Q: What is the target, and where does the binder sit on it? These are the sequences.

Target: MSKKYYQQNLGRYGEELAKKYYESLGYQVIRQNYRTRYGELDLVVQKGQEILVVEVKTRQGKKFGYGEEIVNQEKLNHIIQTYQILALELKLGTYYEIEICVIELDCSKKSIKRFLV

Starting binder: QEERSAEEYVFEMEIFVEVFEDKMNEEDLKELKAIIEKAKGTTDIDEVLEYAGQLFAILDKYLNQ

Here is the predicted structure of the unmutated complex.
Amino acid sequence: MSKKYYQQNLGRYGEELAKKYYESLGYQVIRQNYRTRYGELDLVVQKGQEILVVEVKTRQGKKFGYGEEIVNQEKLNHIIQTYQILALELKLGTYYEIEICVIELDCSKKSIKRFLV
Amino acid sequence: QEERSAEEYVFEMEIFVEVFEDKMNEEDLKELKAIIEKAKGTTDIDEVLEYAGQLFAILDKYLNQ
């Protein structure tokens, strides 16, 4: 397989790692890969009244890239619009936060970092 | 930026198997471990990527479960 195809799979399995991570913190997964015409939500999780909309980023190598945690304005608007549709469908509360979950795979370790938007 | 080694790919393949290990039937787990052992036997990136393809073909049945 090509390195490009490998990279596509890295993202898919990184999302499953993120799912397991949030479940280990006591969150329930409400939706995964939820799509509308406005965009896609990678992961939506809930614990009590707390709702997180999570964008998952998976990284390889030794570069320390906090700059890749940035969600540009267009992506942020798409997340907001997409969540509004989901919230209406499921009658979810109005309080939620957007979070970036960065999974780093570097040699013999994995690390997970969370960044509130 | 430095090219990734065969060992780095194998490490990631091990992580991907770990993600689904608790849900996986024994036959698939055995086969995935065998694929990883073969991947460890080479330093050729193209060979390791072929083993990764075999691994993903099995793991895909557990994705979104």

A: The target is the UPF0102 protein C4566_03150 from the Parcubacteria group. The site combines its N-terminal helical region, a loop containing Q60, and the strands and loop from L105 to K110. The 65-residue minibinder meets it mainly through helices 1 and 3. Every structure and change in binding described here is computed rather than measured.

Q: Call the best design so far the reference. What does the first round's mutation, I to V at position 15 of the binder, do?

A: It ranks better and becomes the reference. In helix 1, isoleucine rests against target L17, whereas valine meets target L105. The smaller hydrophobic side chain may fit this patch more comfortably.

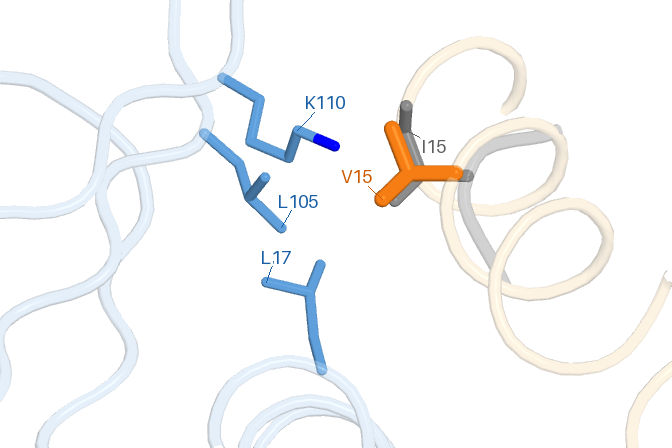
I to V at position 15 near target L17, L105 and K110, with the old side chain gray, the new one orange and target residues blue. Throughout, dashed lines are the polar contacts of just the one model drawn; the description keeps to bonds found in a majority of the models.

Q: What about K to R at position 23?

A: It is predicted to be neutral and is not kept. This helix 1 lysine has no stable contact, while arginine forms a salt bridge with target E16. However, it lies near the positive target K19, and binder E3 loses its bridge to target K3, which may offset the gain.

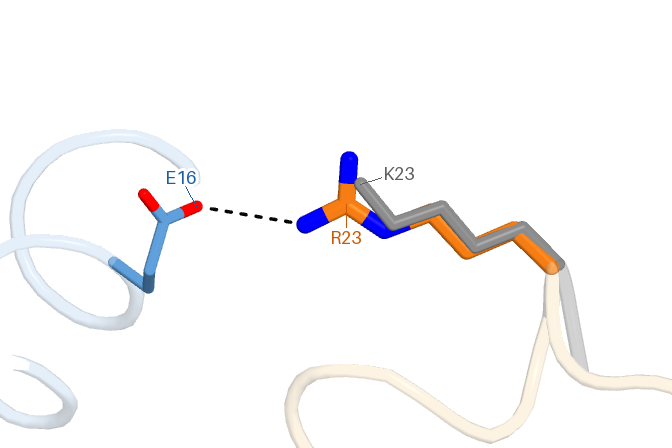
K to R at position 23 beside target E16.

Q: And F to M at position 11?

A: That ranks far worse. The helix 1 phenylalanine lies against target S108 and K109, and with methionine the binder cannot be placed reliably. A flexible chain probably cannot replace the broad, rigid ring.

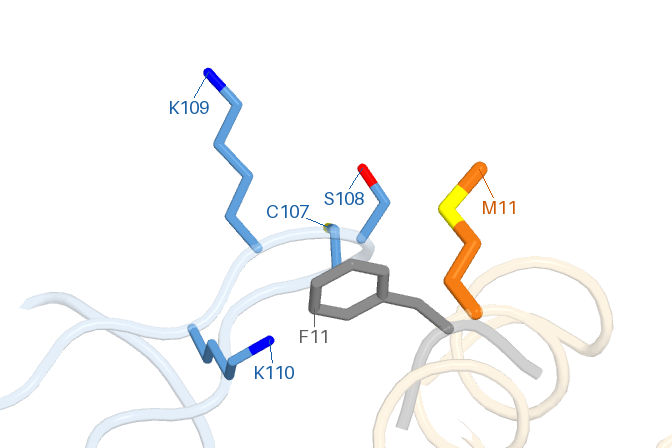
F to M at position 11 with target C107 through K110.

Q: How does E to L at position 3 fare?

A: It is predicted to weaken binding. This loop glutamate pairs with target K3, while uncharged leucine finds no lasting partner. Binder D60 also loses a backbone hydrogen bond with target Y13, so either loss could contribute.

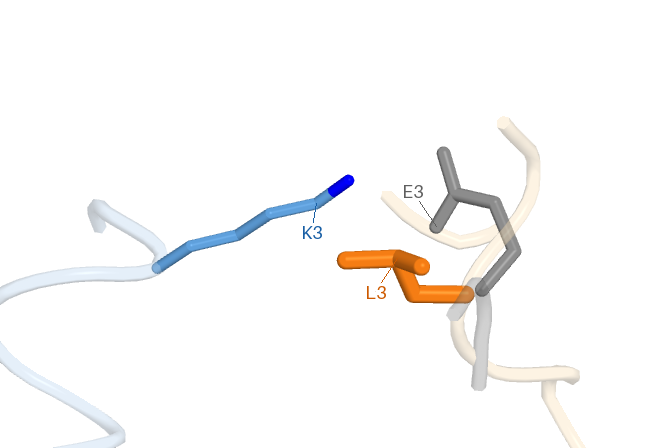
E to L at position 3 beside target K3.

Q: And next door, R to L at position 4?

A: The ranking is about the same, so the reference stays. Both side chains lean on target Q60, suggesting that this loop contact does not need a charge.

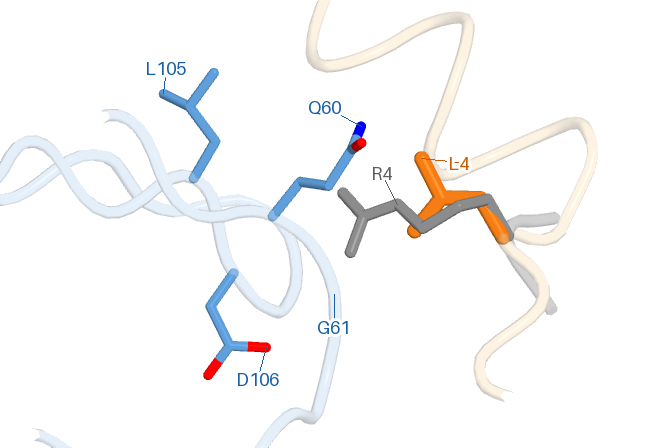
R to L at position 4 near target Q60, G61, L105 and D106.

Q: What about V to S at position 19, F to H at position 56 and L to S at position 59 together?

A: The set is predicted to be strongly deleterious, with no reliable binding geometry. In the reference, V19 in helix 1 touches target E16 and L17. In helix 3, F56 covers target M1, Y6, N9 and Y13, and L59 also meets that Y13. Polar replacements probably undo this packing, though no single mutation can be blamed.

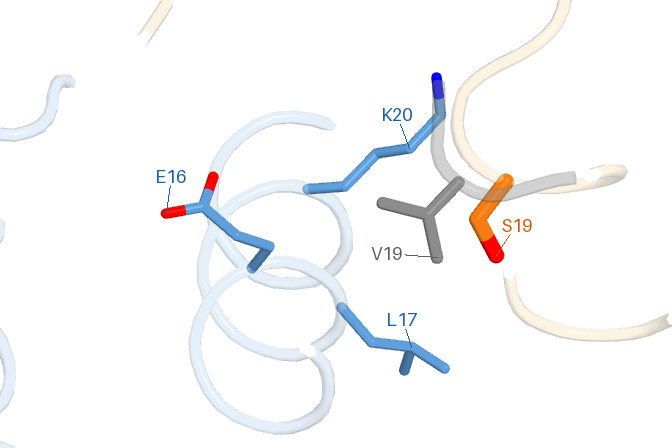
V to S at position 19, overlaid on the earlier pose, with target E16, L17 and K20.

Q: What does D to W at position 60 do?

A: It ranks worse. The helix 3 aspartate makes a salt bridge with target R12 and hydrogen bonds with target Y13, whereas tryptophan only grazes that tyrosine. Bulk seems a poor substitute for matched polar groups.

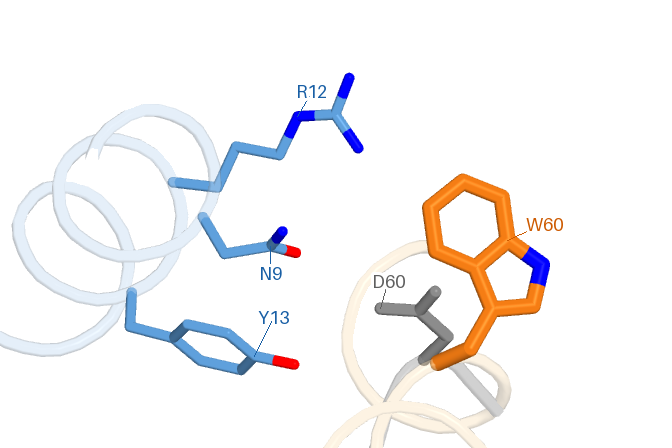
D to W at position 60 with target N9, R12 and Y13.

Q: How about combining F to L at position 16, F to P at position 56 and N to D at position 64?

A: This ranks far worse, and the binder's placement becomes uncertain. Two aromatic rings leave the interface, and proline may also distort helix 3. The binder's loop residue N64 has no stable contact to lose, but the three effects are not separated here.

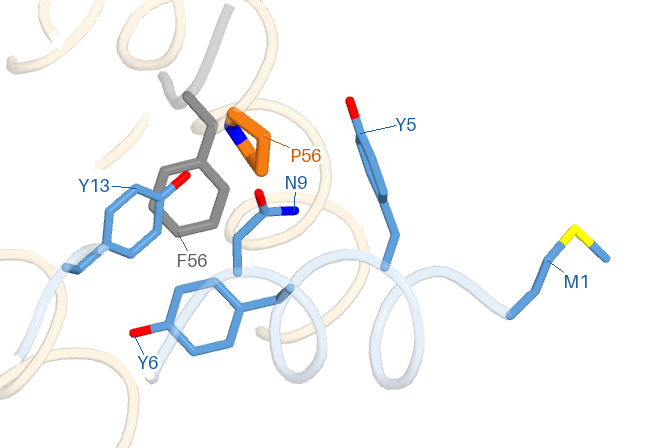
F to P at position 56 near target M1, Y6, N9 and Y13.

Q: And F to L at position 16 alone?

A: Even alone it is predicted to be very harmful. The helix 1 ring nestles among target L10, Y13 and L105, and leucine gives no dependable model of the complex. Being hydrophobic is apparently insufficient without the ring's size and shape.

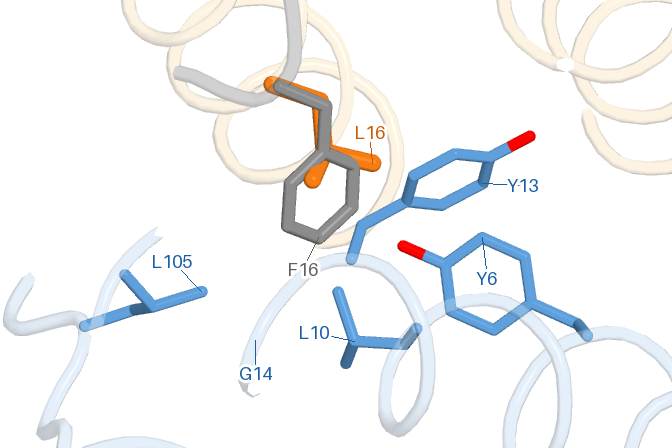
F to L at position 16 among target Y6, L10, Y13 and L105.

Q: What happens with E to K at position 18, L to I at position 49 and L to K at position 63?

A: Together they are predicted to weaken binding greatly, leaving the pose unresolved. In the reference, E18 in helix 1 pairs with target K110, L49 in helix 3 touches target M1, K3 and Y6, and loop residue L63 touches target Y13 and E16. Charge repulsion and disturbed packing are both plausible causes.

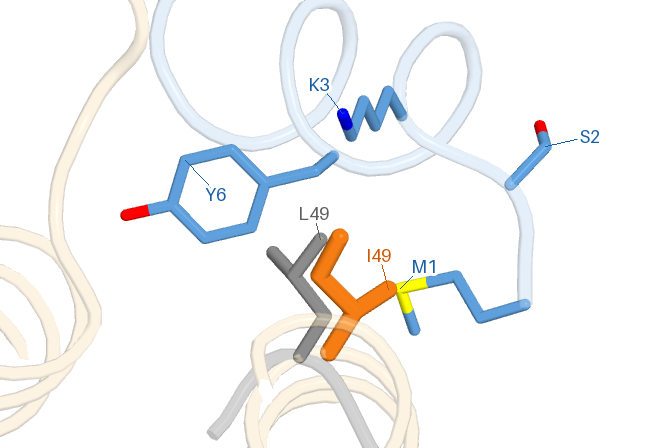
L to I at position 49 near target M1, K3 and Y6.

Q: What about E to A at position 8, E to P at position 12 and F to M at position 20?

A: This ranks far better, and all three helix 1 mutations enter the reference. A8 removes a negative charge near target D106 and makes a backbone hydrogen bond with target Q60. P12 gives up glutamate's hydrogen bonds to target Y6 and Q60, but touches target L10 as well as L105. M20 keeps the contacts with target Y13 and E16. Less repulsion and more nonpolar packing may explain the gain, though the credit belongs to the set.

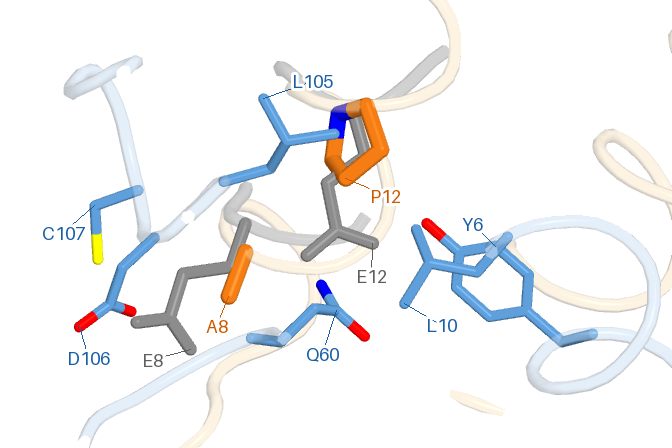
E to P at position 12 and E to A at position 8 near target L10, Q60, L105 and D106.

Q: From there, how do A to Y at position 8, F to M at position 11 and D to M at position 60 fare?

A: They rank far worse, with no trustworthy pose. Tyrosine may crowd the approach to target Q60, and methionine cannot keep aspartate's bridge to target R12. The mutation at position 11, whose ring now spans target L105 and C107 through K110, is already predicted to be very harmful alone in an earlier reference.

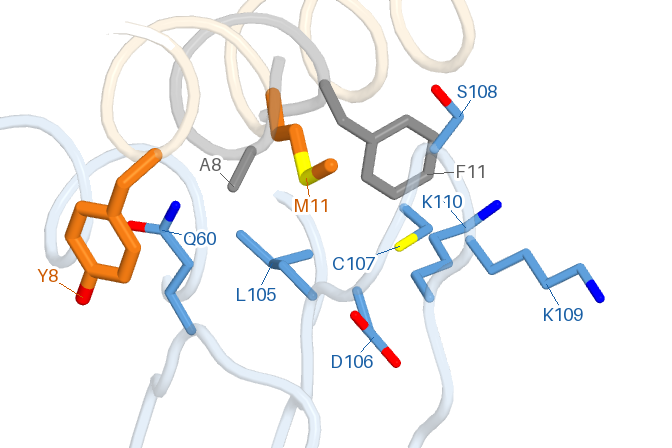
F to M at position 11 and A to Y at position 8 with target Q60 and L105 through K110.

Q: And just A to V at position 8?

A: It is predicted to be strongly deleterious. Alanine has its backbone hydrogen bond with target Q60, while the valine variant cannot be positioned with confidence. Since the longer glutamate is accommodated in earlier designs, branching near the backbone may be the problem.

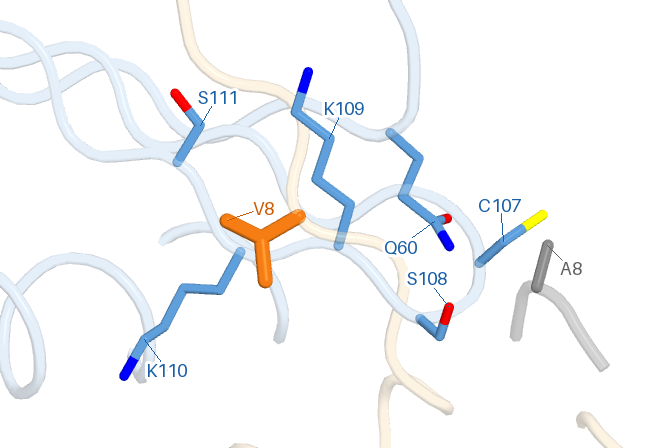
A to V at position 8, overlaid on the earlier pose, with target Q60 and C107 through S111.

Q: What does K to H at position 23 do?

A: It is predicted to be neutral, so lysine stays. Lysine only brushes target E16 and histidine only brushes target K20, so neither seems to contribute much.

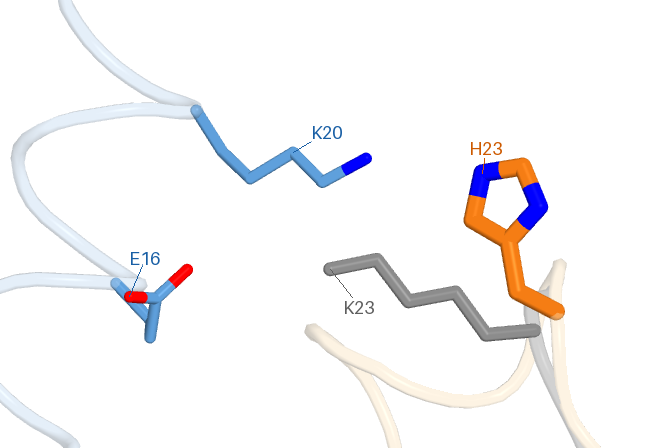
K to H at position 23 near target E16 and K20.

Q: And K to R at position 23 on this reference?

A: Here it is predicted to strengthen binding and is carried forward. Arginine turns a marginal contact with target E16 into a salt bridge, despite target K19 nearby. Unlike in the earlier round, no contact is lost elsewhere, which may explain the difference.

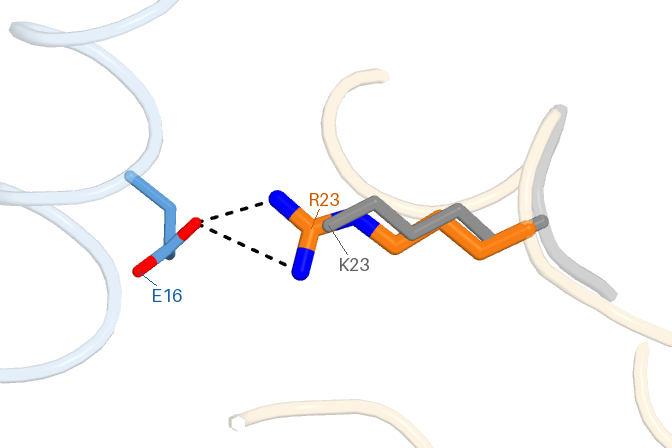
K to R at position 23 with target E16.

Q: How about L to K at position 29?

A: It ranks about the same and is not kept. Neither residue at this helix 2 position steadily touches the target.

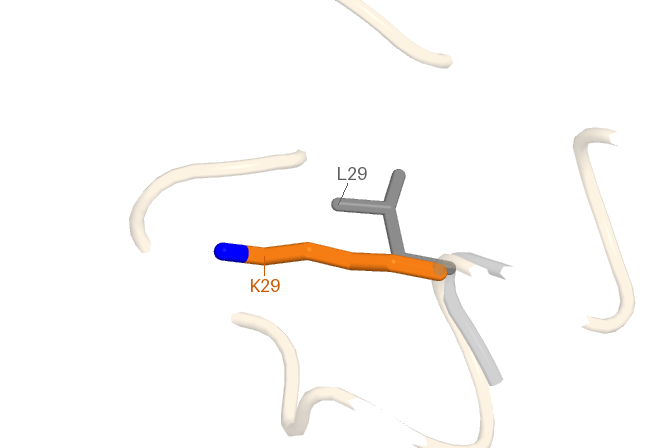
L to K at position 29, with no target residue close enough to draw.

Q: And E to A at position 27?

A: The mutation is predicted to be harmless, but the reference stands. This helix 2 charge has no stable partner on the target, and alanine gains none.

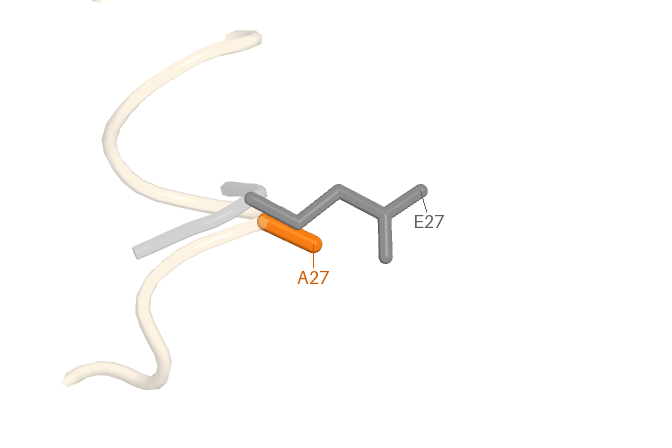
E to A at position 27, with no target residue nearby.

Q: What about I to V at position 45?

A: The ranking barely moves, and isoleucine stays. Both side chains only skim target K3 from helix 3, so the lost methyl group probably matters little.

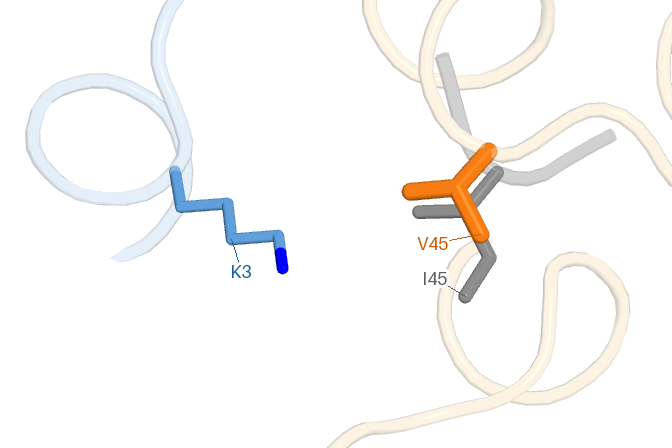
I to V at position 45 near target K3.

Q: And I to V at position 58?

A: It is predicted to be neutral and is not adopted. Although in helix 3, this position makes no lasting target contact with either side chain.

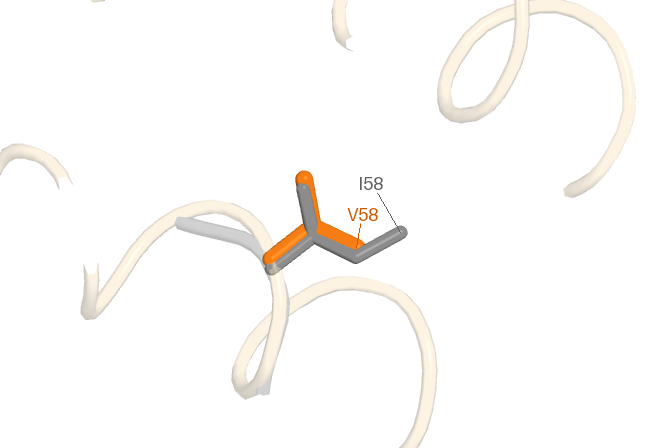
I to V at position 58, with no target residue in view.

Q: Which design is best overall?

A: It carries I to V at position 15, E to A at position 8, E to P at position 12, F to M at position 20 and K to R at position 23. It ranks far better than the start, and its interface is predicted with confidence.

Final binder: QEERSAEAYVFPMEVFVEVMEDRMNEEDLKELKAIIEKAKGTTDIDEVLEYAGQLFAILDKYLNQ

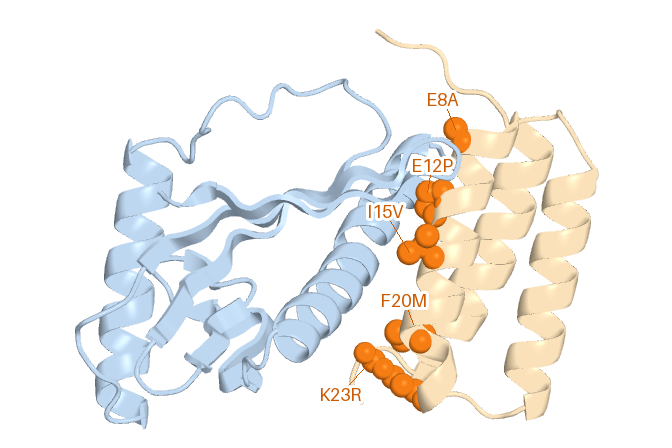
The final complex, with the target pale blue, the binder pale orange and side chains that differ from the start as orange spheres.

Q: So what does this target want from a binder?

A: The predictions favor a nonpolar face on helix 1, with the rings of F11 and F16 and compact V15 gathered around target L105. They also favor A8, P12 and M20 as a set. Binder V19, L49, F56, L59 and L63 cover the target's helical region, though they are only changed in combinations. At the edges, complementary charges are favored, notably D60 for target R12 and, in the later background, R23 for target E16.

The predictions argue against losing either ring at positions 11 and 16, placing valine at position 8, or trading a salt bridge for a hydrophobic side chain. Making several packing residues polar at once also fares poorly, while mutations away from the interface make little predicted difference.